Designing a minibinder against galactosyldiacylglycerol synthase

The target is a bacterial galactosyldiacylglycerol synthase.

Target sequence: MIALYDAASGAKVGRISEQQLAALLGWMEEESTEDREYYLTAEDCELMGEQGIDPTLIAVLREALKGREDMDLRYAQE

Starting binder sequence: MSIRERLEEIERKREEIFDFAERNRLSKEAALFLFKRAMVLYSRYRRIARELADIAEADERLRSIRAKVRELFRLLFEAYKAN

Folding the sequences together gives this model.
């Protein structure tokens, strides 16, 4: 399992599977995993849904956003 | 590559994408592709801002780049939804 954090607050905001993490990282097209921090927007969640990405993953991300327009996510393996 | 060079590259690429999107009717696929490229630019900006130990928030150039990249996200998202 992978823990998700709000990078600004340090708060744990969710948990996802390794398969779900792979889908998220593929979406982000991130060039480096060294910091394990990624920019997430509400637009990402909508676009991910339209592209058929796992709705459970998207629900976790929407909950982490809590109605904000964007946030920085961090992840760590448990 | 120096921090200055990295910022200049982000600014240049943002302008290229923004100008292209303003002057062309984007297909859904093109808008999505460019949106994800803009995400990479923001990720690069964020790393630079962290390297500067949050001084970036007081630096007008870094604030301007952040605002312009966010503007690009909105433009590309609207282009995607319109098609």
């Amino acid at each position: 399992m992978i823990a998700l954090y709000d990078a600004a607050s340090g708060a744990k905001v969710g948990r996802i599977s390794e398969q779900q993490l792979a889908a998220l990282l593929g979406w982000m097209e991130e060039e480096s995993t060294e910091d394990r921090e990624y920019y997430l927007t509400a637009e990402d969640c909508e676009l991910m849904g339209e592209q058929g990405i796992d709705p459970t993953l998207i629900a976790v991300l929407r909950e982490a956003l809590k109605g904000r327009e964007d946030m920085d996510l961090r992840y760590a393996q448990e | 590559m120096s921090i200055r060079e990295r910022l200049e590259e982000i600014e240049r690429k943002r302008e290229e994408i923004f100008d292209f999107a303003e002057r062309n009717r984007l297909s859904k696929e093109a808008a999505l592709f460019l949106f994800k490229r803009a995400m990479v630019l923001y990720s690069r900006y964020r790393r630079i801002a962290r390297e500067l130990a949050d001084i970036a928030e007081a630096d007008e150039r870094l604030r301007s780049i952040r605002a312009k990249v966010r503007e690009l996200f909105r433009l590309l998202f609207e282009a995607y939804k319109a098609n």

Nothing here rests on measurement: every structure and every outcome is a computed prediction.

1. Would R44→E, in the binder's second helix, improve the starting design? Result: Probably not; predicted binding looks unchanged, and the change is not kept. R44 forms a salt bridge with target E31, while glutamate finds no lasting partner. Binder R47 also loses its bridge to target D35, but binder R70 gains one to target E43, which may compensate.

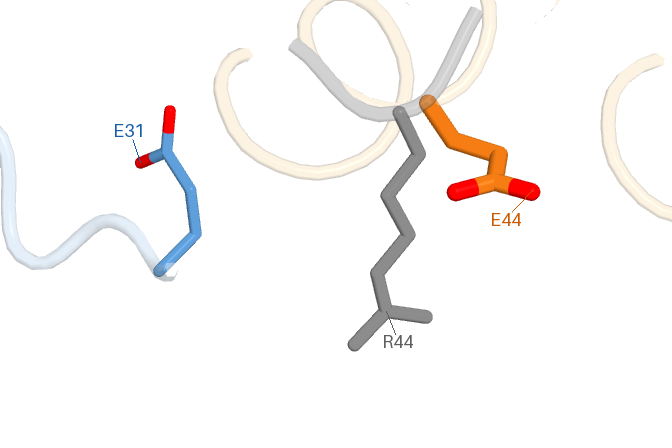
R44→E beside target E31, with the old side chain in gray, the new one in orange and the target residue in blue. Only one of the repeated predictions is pictured each time, with dashes for its possible hydrogen bonds; the discussion ignores those that don't recur across predictions.

2. How should the R37→N variant rank against the best design so far? Result: About level in predicted binding, so the starting design stays. Neither side chain at this helix 2 position makes steady contact with the target, which may explain the tolerance. Binder K81 loses its salt bridge to target E50 at no evident cost.

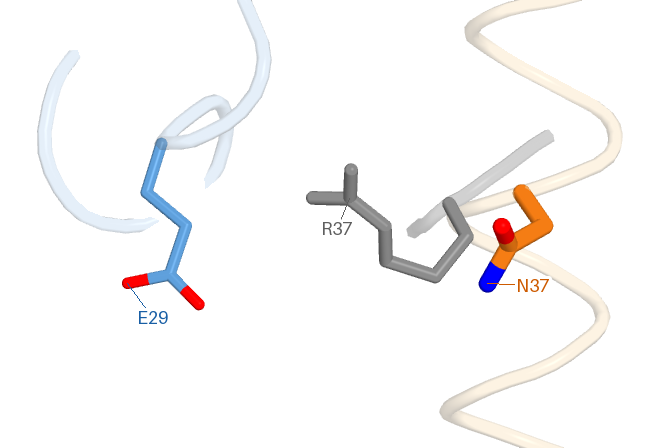
R37→N, shown with target E29.

3. Is my colleague right that K36→A weakens predicted binding? Result: Yes, it ranks below the starting design and is dropped. On helix 2, K36 lies against target W27 and E29 and pairs with the charge of E29. Alanine has neither the reach nor the charge for this, a likely reason why the variant cannot be placed reliably on the target.

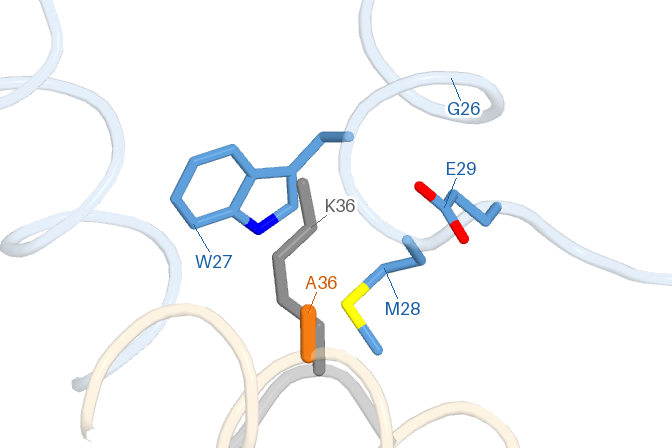
K36→A, shown with target G26, W27, M28 and E29.

4. Would Y80→K, in helix 3, make the binder better? Result: Probably not; predicted binding looks far worse, and Y80 stays. The tyrosine rests against target L47 and E50 and hydrogen-bonds to E50 and Q51. With lysine, the binding arrangement becomes uncertain. A positive charge near target E50 seems a poor substitute for a broad ring with a polar tip.

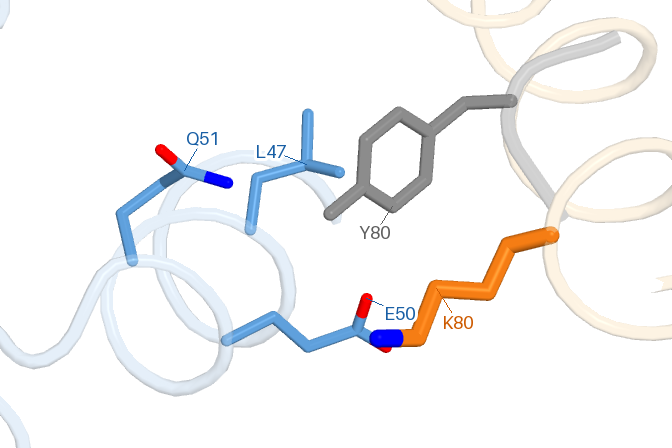
Y80→K laid onto the earlier design's pose, with target L47, E50 and Q51.

5. Where should Y42→H, in helix 2, rank against the best design so far? Result: Far above it in predicted binding, so H42 is carried forward. Both rings sit against target Y39, so that contact alone does not explain the gain. Elsewhere, binder R44, R66 and R70 gain salt bridges to target E30, E69 and E43, respectively, while binder K36 stops leaning on target E29 and R70 loses its bridge to target D70. The smaller ring may let the helices settle more favorably.

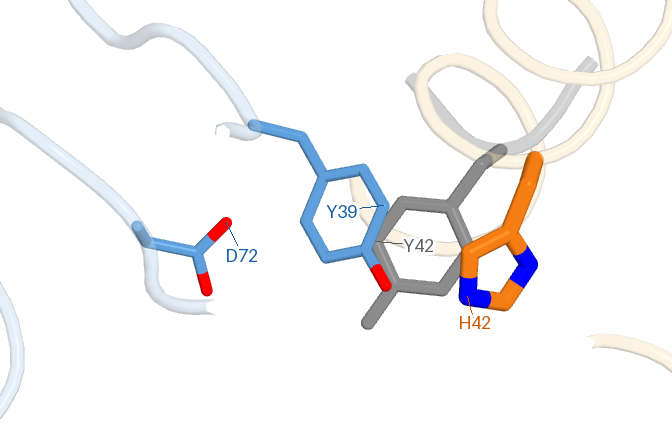
Y42→H, shown with target Y39 and D72.

6. Is it true, as my colleague thinks, that K36→F binds more poorly than the best design so far? Result: Yes, it is predicted to bind far more poorly and is set aside. Phenylalanine still touches target W27, but cannot reproduce the lysine's hydrogen bond to the W27 backbone or its salt bridge with target E29. This suggests that the charged tip matters as well as the packing.

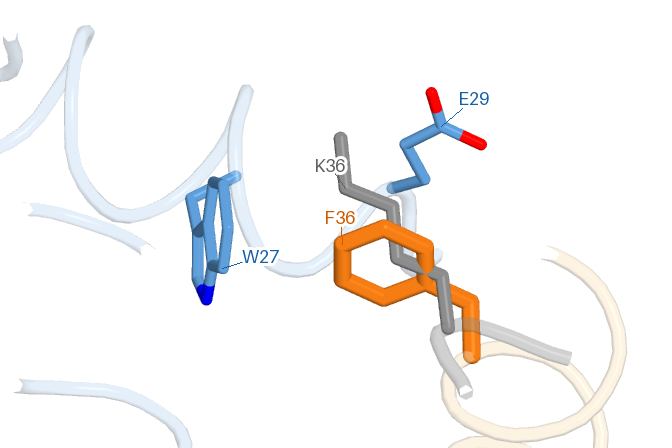
K36→F, shown with target W27 and E29.

7. Would R74→V, in helix 3, make the binder better? Result: Probably not; the prediction is far worse, so R74 stays. The arginine reaches target E69 to form a salt bridge, whereas the short, uncharged valine holds no stable contact. Binder M39 also shifts from target Y39 and T41 to M28, so the cost may reflect a wider rearrangement along with the lost charge pair.

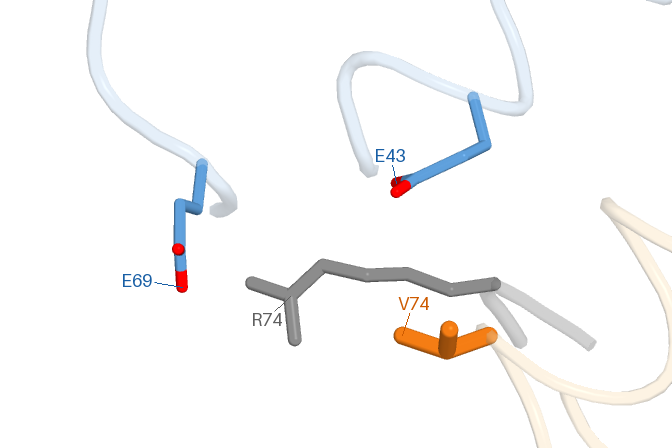
R74→V, shown with target E43 and E69.

8. How should L32→H, in helix 2, rank against the best design so far? Result: Far below it in predicted binding, and leucine is retained. L32 touches target Q51, while the histidine variant yields no trustworthy placement on the target. A rigid, polar ring may fit this spot less well than leucine, though the contacts cannot establish why.

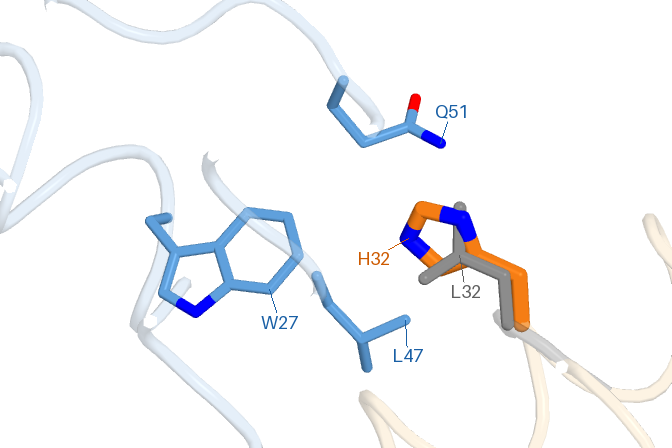
L32→H, shown with target W27, L47 and Q51.

9. My colleague expects R46→K, in helix 2, to weaken binding; do the predictions agree? Result: Yes, the variant ranks lower and is not kept. Lysine preserves the salt bridge with target D72 but loses the arginine's contact with target Y39, and binder M39 also leaves target Y39 and T41. Charge alone appears insufficient here, perhaps because arginine's flat end suits an aromatic neighbor better.

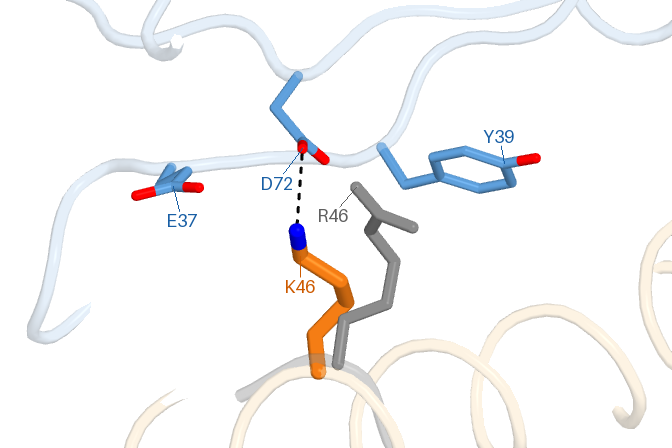
R46→K, shown with target E37, Y39 and D72.

10. Would R66→Q, in helix 3, improve the binder? Result: Probably not; computed binding is about the same, and R66 stays. Salt bridges with target E69 and D70 give way to a hydrogen bond with D70. A neutral polar side chain seems adequate here, although new packing by binder K36 and R46 may help offset losses, which include salt bridges from binder R44 and R50.

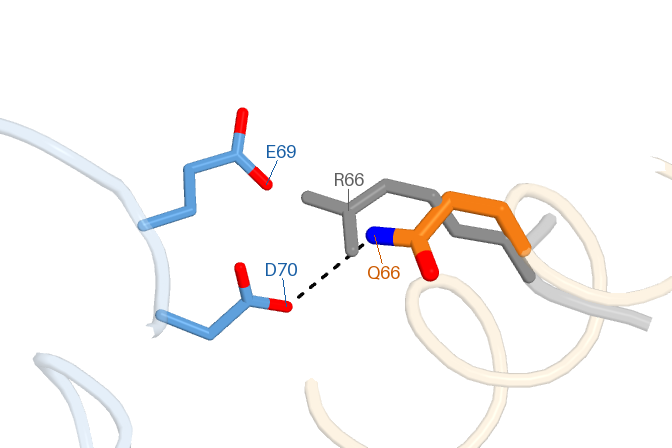
R66→Q, shown with target E69 and D70.

11. Where does R70→W, in helix 3, belong relative to the best design so far? Result: Far below it in predicted binding, so the change is discarded. R70 bridges to target E43 and E69 and lies along E69. With tryptophan, no dependable bound arrangement emerges. A bulky, neutral ring is probably ill suited to a place between these acidic side chains.

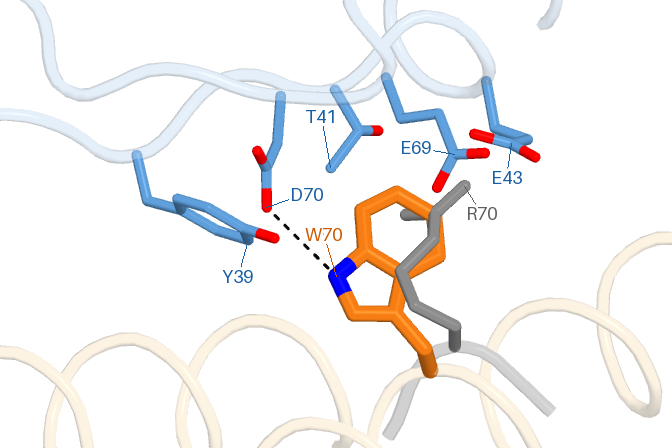
R70→W, shown with target Y39, T41, E43, E69 and D70.

12. Is my colleague right that F77→V, in helix 3, binds more poorly than the best design so far? Result: No, it is predicted to bind far more strongly, and V77 is carried forward with H42. Valine keeps the phenylalanine's contacts with target E43 and L47 but gives up E46. Binder F35, F73 and Y80 gain packing against target D44, E43 and E50, respectively, though some contacts elsewhere disappear. Removing bulk may let these aromatic residues sit closer to the target.

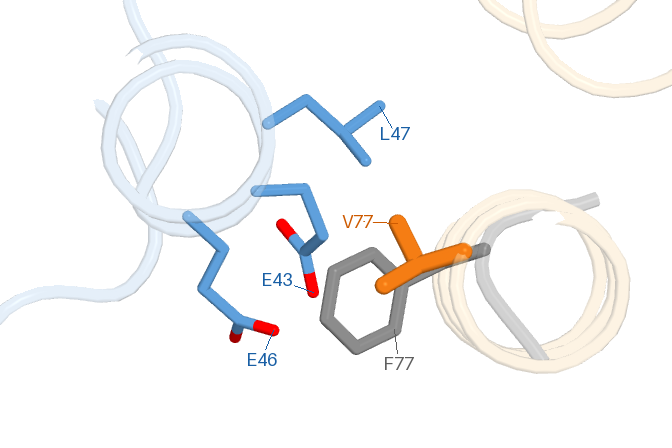
F77→V, shown with target E43, E46 and L47.

13. Would K36→F make the binder better now that V77 is present? Result: Probably not; predicted binding is again far worse, and K36 stays. The ring touches target W27 and E30, but the lysine's hydrogen bond to the W27 backbone is gone. K36 has no salt bridge with target E29 in the best design so far, so the backbone bond, lost in both phenylalanine variants, is a plausible common cause.

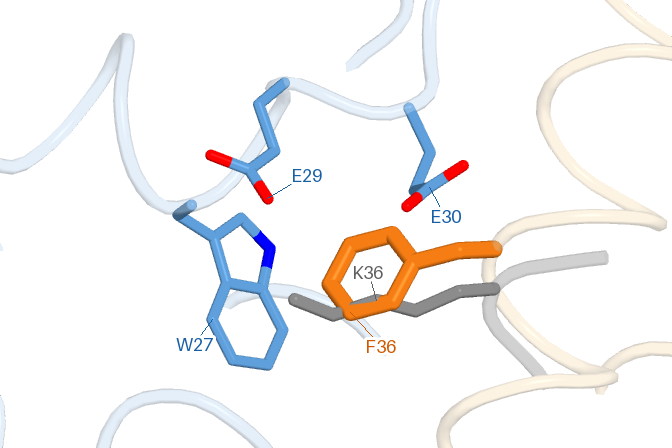
K36→F, shown with target W27, E29 and E30.

14. How should R47→H, in helix 2, rank against the best design so far? Result: Far lower in predicted binding, so arginine remains. R47 forms a salt bridge with target D35 and a hydrogen bond to the backbone of target E37. Histidine makes no persistent contact, probably because it is shorter and mostly uncharged at neutral pH.

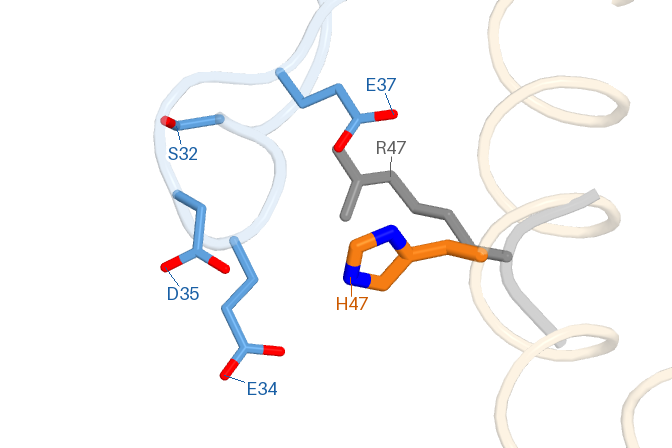
R47→H, shown with target S32, E34, D35 and E37.

15. Does R50→E, in helix 2, weaken predicted binding, as my colleague suspects? Result: Yes, by a large margin, and it is not kept. R50 pairs with target E37 and D72, whereas glutamate puts a negative charge close to E37. Binder R47 also loses its bonds to target D35 and the E37 backbone, suggesting that repulsion unsettles the neighboring turn of the helix.

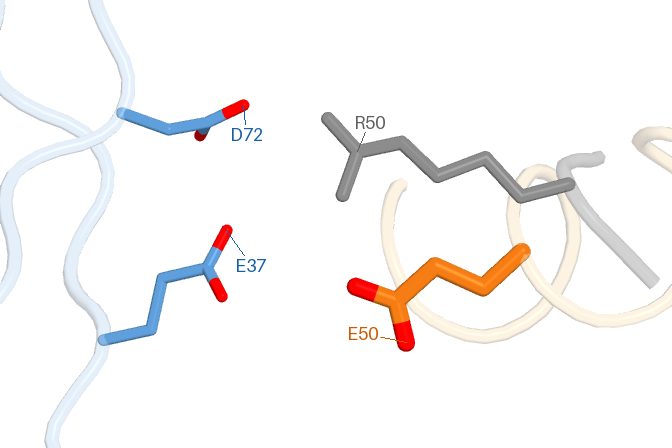
R50→E, shown with target E37 and D72.

16. Would S43→E, in helix 2, make the binder better? Result: Probably not; modelled binding looks far worse, and serine stays. S43 only grazes target Y39, while the longer glutamate brings its charge near target E31 and D72. Binder R47 again loses its hold on target D35 and E37. A position with little contact can still matter, here probably because its surroundings repel an acid.

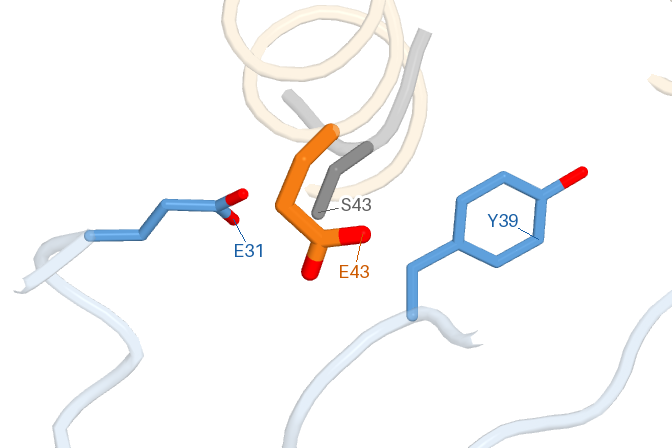
S43→E, shown with target E31 and Y39.

17. Where should M39→K, in helix 2, rank against the best design so far? Result: Above it in predicted binding, so K39 joins H42 and V77. Lysine preserves the methionine's packing against target Y39 and T41. It adds a hydrogen bond to the Y39 backbone, and both touches target D44 and forms a salt bridge with it. Its carbon chain appears to do the methionine's job while its charged tip satisfies nearby polar groups.

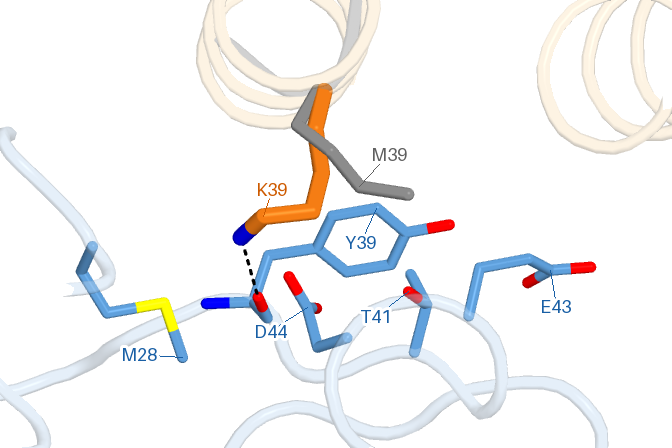
M39→K, shown with target M28, Y39, T41, E43 and D44.

18. Is it true, as my colleague thinks, that R47→L binds more poorly than the best design so far? Result: Yes, the prediction is far poorer, and R47 is retained. The arginine rests on target T33, pairs with D35 and hydrogen-bonds to the E37 backbone, whereas leucine merely brushes target E34. Together with the histidine variant, this suggests a need for a long, positive hydrogen-bond donor.

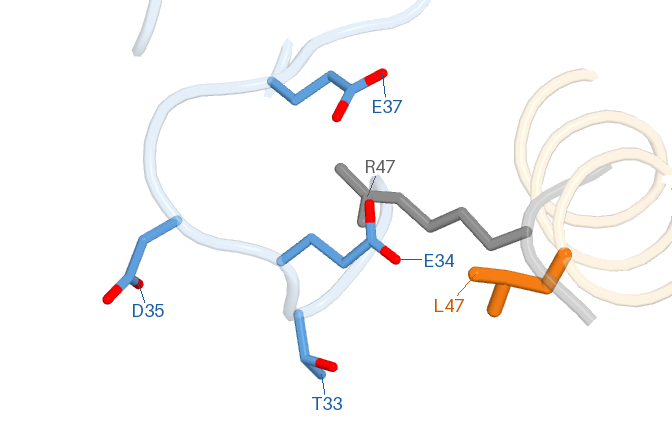
R47→L, shown with target T33, E34, D35 and E37.

19. Would V40→T, in helix 2, improve the binder? Result: Probably not; predicted binding looks unchanged, so valine stays. V40 sits against target E30, and the similarly shaped threonine makes only glancing contact with it. Close packing at this spot seems to contribute little.

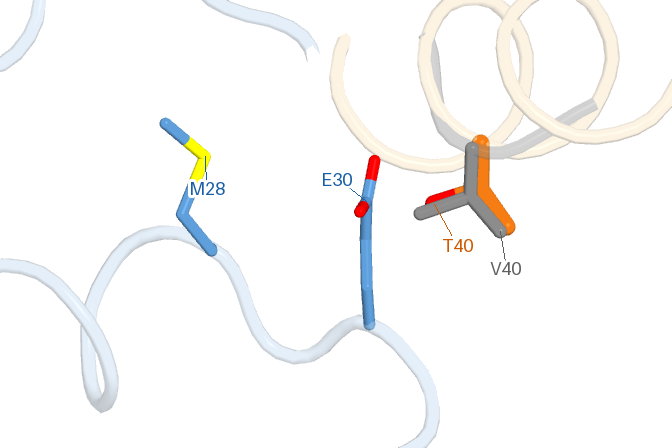
V40→T, shown with target M28 and E30.

The best design overall carries Y42→H, F77→V and M39→K. It ranks far above the starting design in predicted binding, and its interface is modelled with confidence.

Final binder sequence: MSIRERLEEIERKREEIFDFAERNRLSKEAALFLFKRAKVLHSRYRRIARELADIAEADERLRSIRAKVRELFRLLVEAYKAN

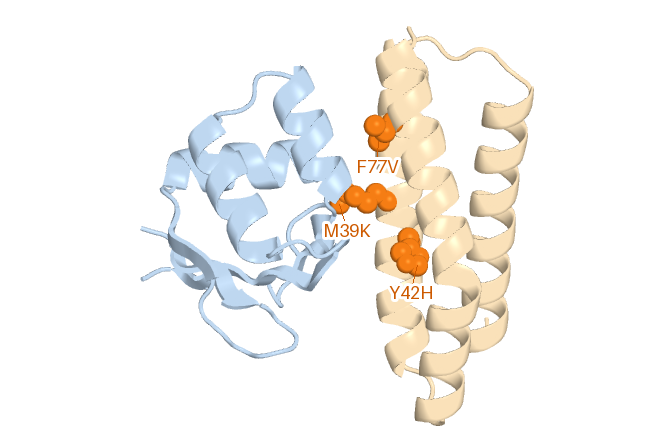
The whole final complex, with the target in pale blue, the binder in pale orange and the side chains that differ from the start as orange spheres.

What does this target want from a binder? The predictions favor long, positive side chains on helices 2 and 3, facing the target's acidic surface, especially where they offer more than charge. Binder K36, K39 and R47 pair with target E29, D44 and D35, respectively, and each also hydrogen-bonds to the target's backbone. Arginine is favored at binder position 46, against target Y39 and D72, at 50, beside target E37 and D72, and at 70, between target E43 and E69. Binder R74 is preferred to valine, although it is not among the final contacts.

For packing, the predictions favor keeping binder L32 by target W27 and binder Y80 by target L47, E50 and Q51. Smaller side chains do better at binder positions 42 and 77, with histidine against target Y39 and valine against target E43 and L47. Binder F35 and F73 also line the interface, but no change tests them. Binder positions 37, 40, 44 and 66 tolerate the substitutions tried, without gain.

The predictions argue against acids at binder positions 43 and 50, against histidine at 32 or lysine at 80, and against trading the positive side chains at 36, 47, 70 and 74 for short or neutral ones.